User: The target is a carboxymuconolactone decarboxylase family protein from Bacillota, possibly a single domain of it.

Its sequence is: MKEVMNMSEKTRLENGQETLAQVDGEAAANVMHSLADIAPDVGKYILEFAFSDIYNRPGLDLKQREMITVTALLIQGDTADQLQVHLNGALNVGLTKTEVVETMIHCIPYIGFPRVLNGLTVARHVFETR

The starting design, a 92-residue minibinder, is: QSSKSLFSKEFQISYARSAYRLSAKYGKNENTIKLLKAAIKILKEGDPDNPKLLETLSAAQAVADILSKEEVDQEALRAALERFKEAIERLQ

Where does the binder sit?

Model: It lies along the target's N-terminal region, covering a loop around M7, a polar helical patch at E14, Q17 and E18, and a stretch rich in small residues from A21 to A36. The structures and binding outcomes here are computed predictions, not measurements.

User: Binder loop residue L6 rests against target H33 and A36. Is L6G a gain or a loss for binding, in your view?

Model: A predicted gain, so this mutant becomes the incumbent, the design that further mutations build on. G6 only grazes A36. Binder S14 switches a hydrogen bond from target Q17 to E14, and binder K34 gains a salt bridge to target D24. A more flexible loop may let the helices settle differently.

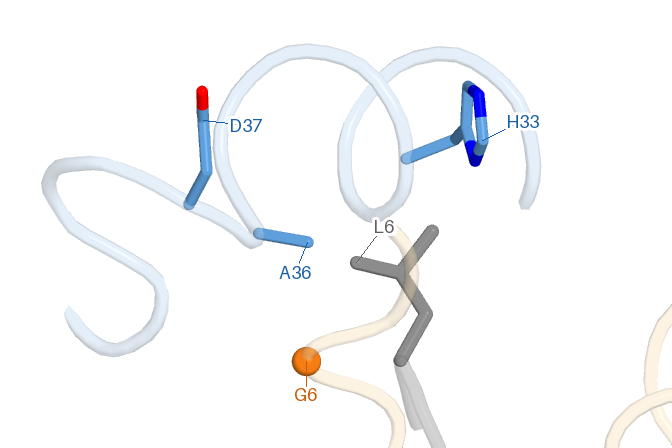
L6G beside target H33, A36 and D37, with the old side chain gray, the new one orange and target residues blue. In every panel, a dashed line is a polar contact in that particular model; only those that persist from model to model count as bonds in the text.

User: The binder's C-terminal Q92 touches target V4. Would you expect Q92R to destabilise the complex?

Model: Yes, the complex is predicted to be less stable, so Q92 stays. Arginine merely brushes target E3, and binder S14 loses its hydrogen bond to target E14. The added charge apparently finds no partner to repay the lost packing.

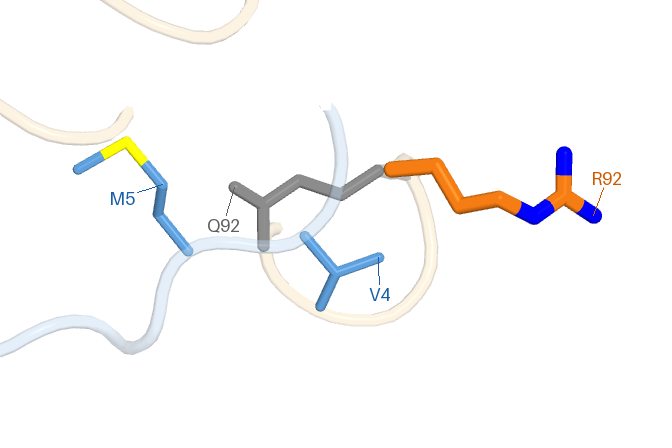
Q92R with target V4 and M5.

User: L35, in binder helix 2, lies against target A21 and G25. Suppose L35I is present. Does that make a poorer binder?

Model: Yes, a poorer one by prediction, and the incumbent stands. Isoleucine touches the same residues, but nearby binder N31 loses contact with target D24 and its hydrogen bond to the Q22 backbone. Branching close to the backbone may fit poorly here.

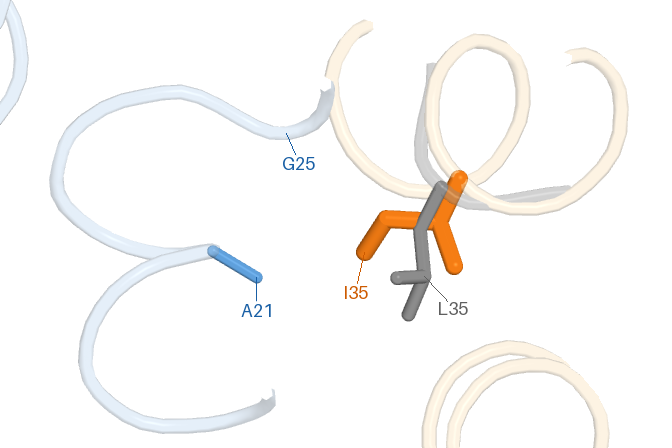
L35I with target A21 and G25.

User: Y15, in binder helix 1, contacts target Q17, A28 and A29 and hydrogen-bonds to the G25 backbone. How does binding shift with Y15W?

Model: It is predicted to weaken greatly, so the mutation is dropped. Tryptophan keeps the Q17 and A28 contacts but loses A29 and the bond to G25. Its double ring is probably too bulky for this spot.

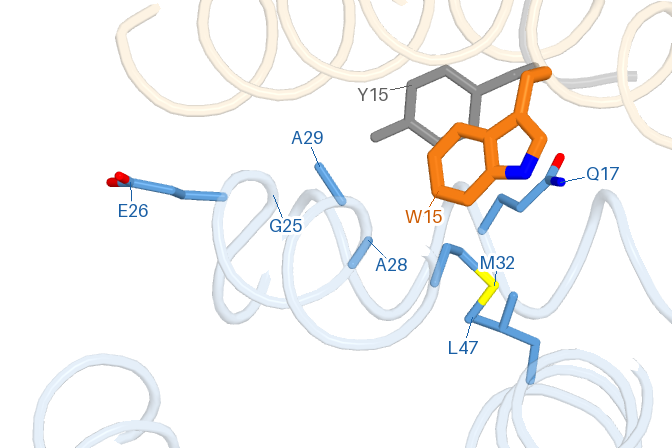
Y15W amid target residues including Q17, G25, A28 and A29.

User: N31, in binder helix 2, touches target D24 and hydrogen-bonds to the backbone of A21, Q22 and G25. What do you anticipate from N31D?

Model: A steep decline in computed binding, so N31 remains. Of those bonds, aspartate keeps only the one to G25, and its negative charge sits near target D24. Repulsion and the loss of asparagine's hydrogen-bond donor likely both contribute.

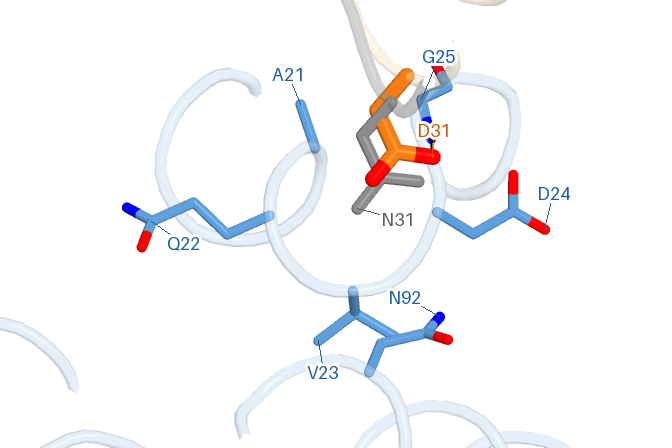
N31D with target A21 through G25 and N92.

User: R17, in binder helix 1, forms a salt bridge with target E14, lies against M5 and M7, and hydrogen-bonds to the backbone of M5, N6 and E9. Tell me whether R17Y binds better or worse than the incumbent.

Model: Far worse, as modelled, and it is discarded. Tyrosine only skims M7 and E14, and binder I88 also loses M7. A neutral ring presumably cannot replace a charged group that donates hydrogen bonds in several directions.

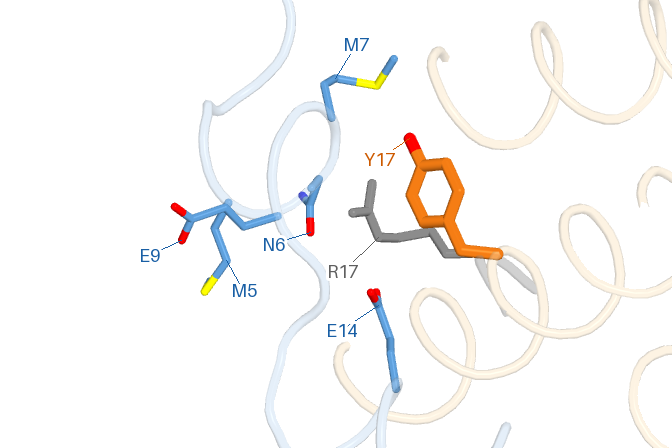
R17Y with target M5, N6, M7, E9 and E14.

User: Binder L35 still sits against target A21 and G25. Do you see L35F as a gain or a loss?

Model: A gain in the predictions, making this the incumbent, with G6 retained. Phenylalanine meets target Q17 and A21, and binder R21 adds packing against target E18. The bond from binder Y15 to target G25 goes, as does binder K34's salt bridge. The broad ring may cover this surface well enough to outweigh such losses.

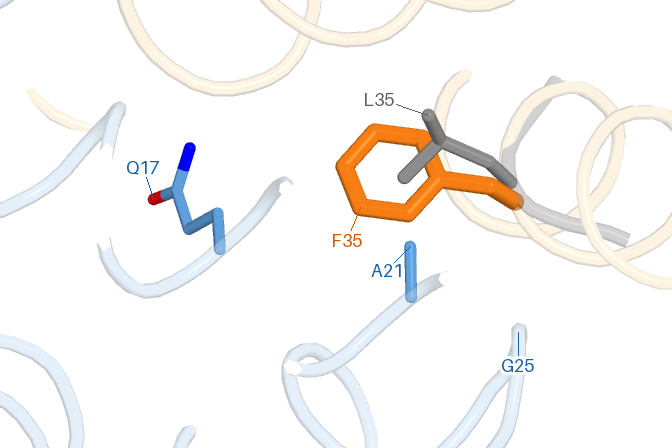
L35F with target Q17, A21 and G25.

User: Binder Y15 now touches target Q17, A28 and A29 and hydrogen-bonds to the A29 backbone. Would you expect Y15L to destabilise the complex?

Model: No, the modelled complex is stabilised, and L15 joins G6 and F35 in the incumbent. Leucine packs only against A29, but binder L22 reaches target A21, while binder S14 and N31 gain hydrogen bonds to target E14 and N92, respectively. A smaller side chain may help its neighbours seat, consistent with tryptophan's poor showing.

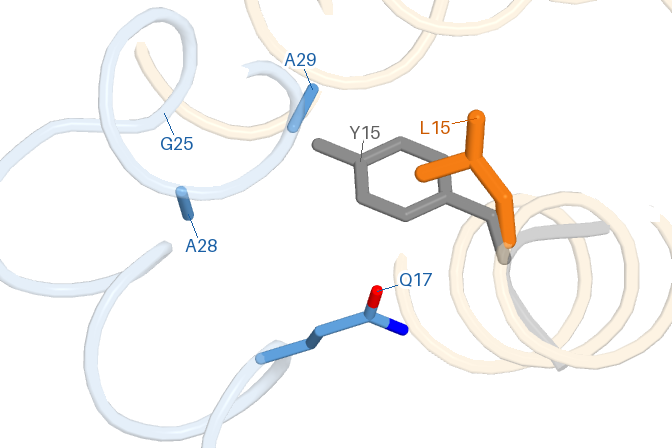
Y15L with target Q17, G25, A28 and A29.

User: S18, in binder helix 1, hydrogen-bonds to target Q17 and E18. Suppose it carries S18R. Is the binder poorer?

Model: Yes, it is predicted to be much poorer, so serine stays. The mutant cannot be placed reliably on the target, leaving no contacts to interpret. Arginine may simply be too long for a space that suits serine.

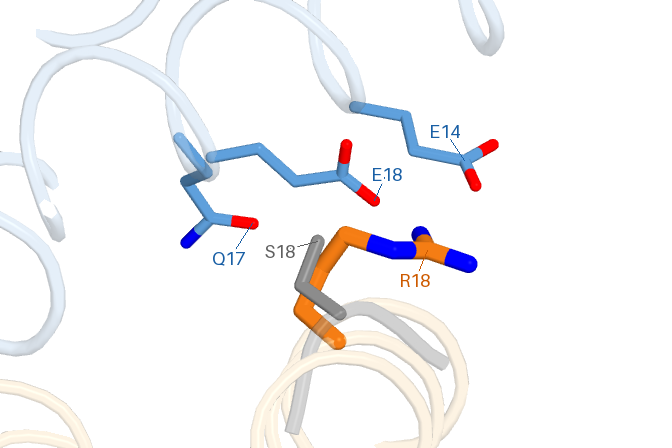
S18R with target E14, Q17 and E18.

User: Y26, also in binder helix 1, leans on target Q22. How does binding shift if the binder takes on Y26W?

Model: It is not expected to shift much, and the incumbent keeps Y26. Tryptophan makes only glancing contact with Q22, and binder N31 loses its bond to target N92. Neither interaction seems decisive.

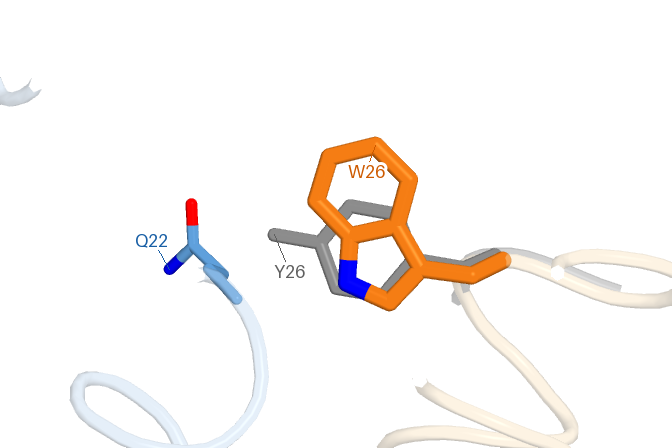
Y26W with target Q22.

User: In the incumbent, binder F35 covers target A21, G25, A28 and A29. What outcome do you anticipate for F35T?

Model: A large predicted decline, so F35 is kept. Threonine hydrogen-bonds to the G25 backbone but gives up the ring's packing, while binder L15 and L22 lose target A29 and A21, respectively. This patch seems to prefer broad nonpolar cover, and threonine also shares isoleucine's branching near the backbone.

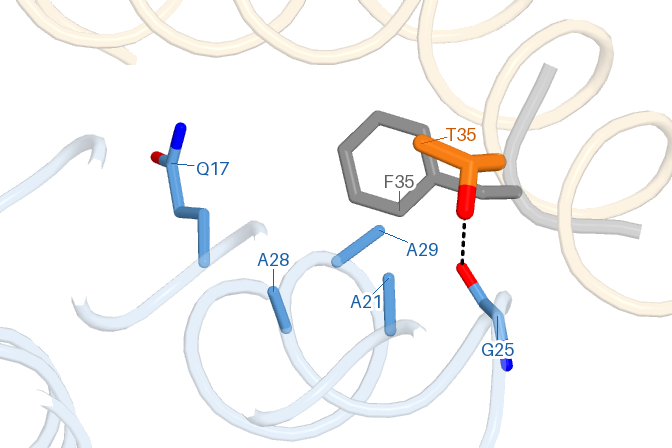
F35T with target Q17, A21, G25, A28 and A29.

User: F11, in binder helix 1, contacts target M32. Does F11V leave binding better or worse than the incumbent's?

Model: Neither; computed binding looks about equal, and F11 stays. Valine still reaches M32, and binder R17 adds contact with target M5. A smaller hydrophobic side chain appears sufficient here.

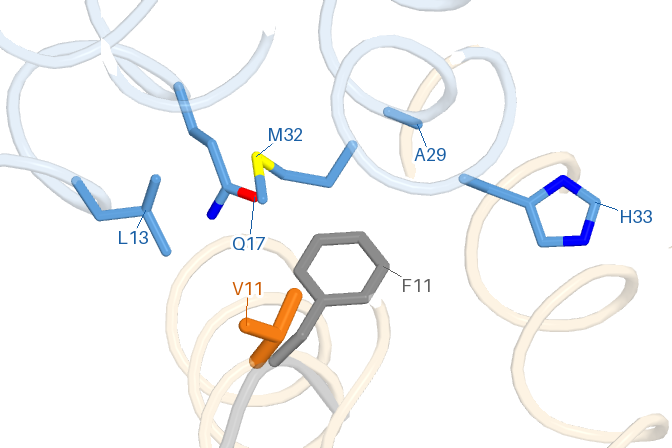
F11V with target L13, Q17, A29, M32 and H33.

User: A38, in binder helix 2, sits against target E26. Is A38S a gain or a loss, in your view?

Model: Seemingly neither; the prediction is a wash, so alanine remains. Serine lightly touches target E26, A29 and N30 without forming a hydrogen bond, which may be why its hydroxyl adds nothing.

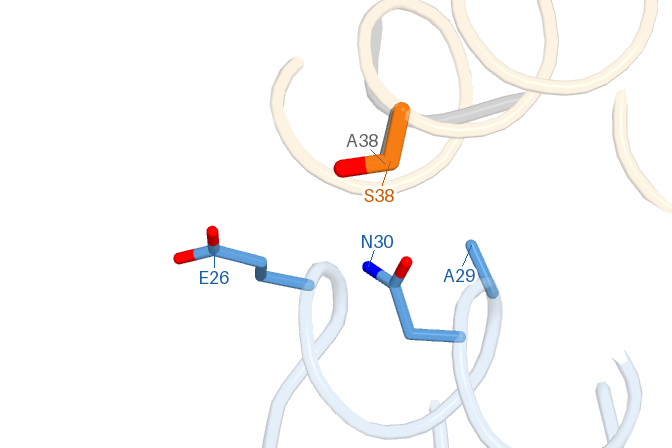
A38S with target E26, A29 and N30.

User: K34, on the same binder helix, now only grazes target G25 and E26. Would you expect K34L to destabilise the complex?

Model: No, predicted stability stays about the same, and the incumbent is unchanged. Leucine skims the same residues. With lysine's earlier salt bridge already gone, there is probably little to lose.

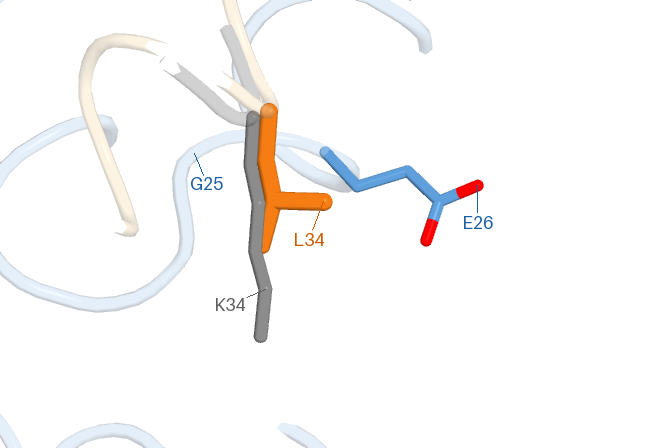
K34L with target G25 and E26.

User: Binder R17 still pairs with target E14, touches M7 and bonds to the backbone of M5, N6 and E9. Suppose R17F is present. Is this a poorer binder?

Model: Yes, poorer as modelled, so arginine stays. Phenylalanine hardly reaches target M7, E14 and E18. Binder R21 loses its bond to the target E9 backbone, and binder I88 loses M7. As with tyrosine, the missing charge and hydrogen bonds are the likely cause.

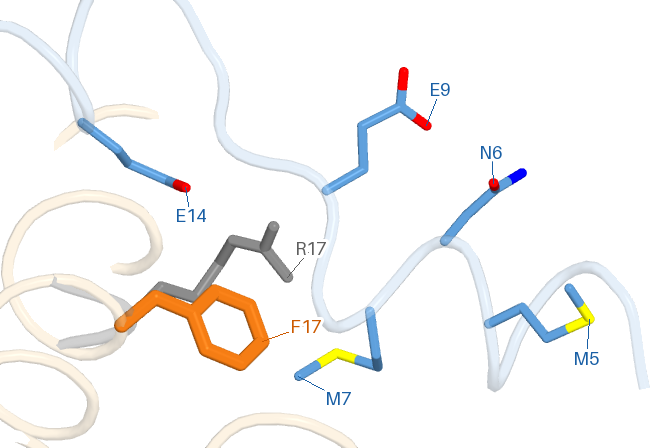
R17F with target M5, N6, M7, E9 and E14.

User: I42, in binder helix 2, nestles against target N30 and H33. How does binding shift with I42M?

Model: It is expected to weaken, so I42 is retained. Methionine keeps H33 but loses N30, and binder E45 loses its hydrogen bond to target H33. The more compact isoleucine may support this corner better than a flexible chain.

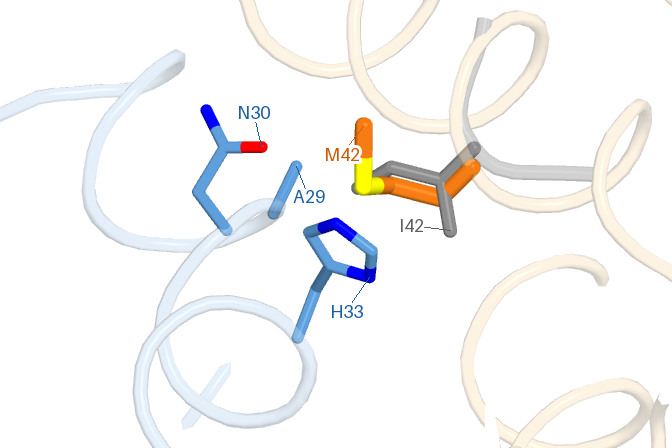
I42M with target A29, N30 and H33.

User: Which design comes out best overall?

Model: The one carrying L6G, Y15L and L35F. It is predicted to bind far better than the starting design, with a confidently modelled interface.

Its sequence is: QSSKSGFSKEFQISLARSAYRLSAKYGKNENTIKFLKAAIKILKEGDPDNPKLLETLSAAQAVADILSKEEVDQEALRAALERFKEAIERLQ

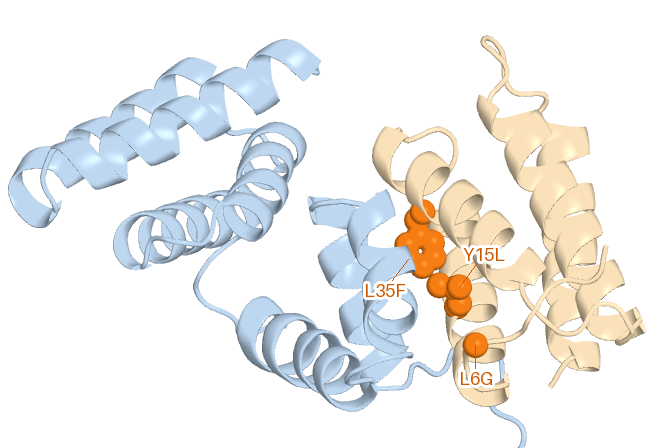
The whole final complex, with the target pale blue, the binder pale orange and side chains that differ from the start as orange spheres.

User: What does this target want from a binder?

Model: The predictions favor a polar anchor beside a fitted hydrophobic patch. Binder R17 and R21 pair with target E14 and bond to the backbone of the loop around M7, though only R17 is tested by mutation. Binder position 18 favors small, polar serine against target Q17 and E18, and position 31 favors a neutral hydrogen-bond donor near target D24.

Over the target's alanine-rich surface, the favored binder residues are phenylalanine at 35 and the smaller leucine at 15, with isoleucine at 42 near target H33. Glycine is preferred at binder position 6 and glutamine at 92, while 11, 26, 34 and 38 tolerate the mutations tried.

In the binder, the predictions argue against aromatic rings at 17, tryptophan at 15, arginine at 18 or 92, negative charge at 31, methionine at 42, and isoleucine or threonine at 35.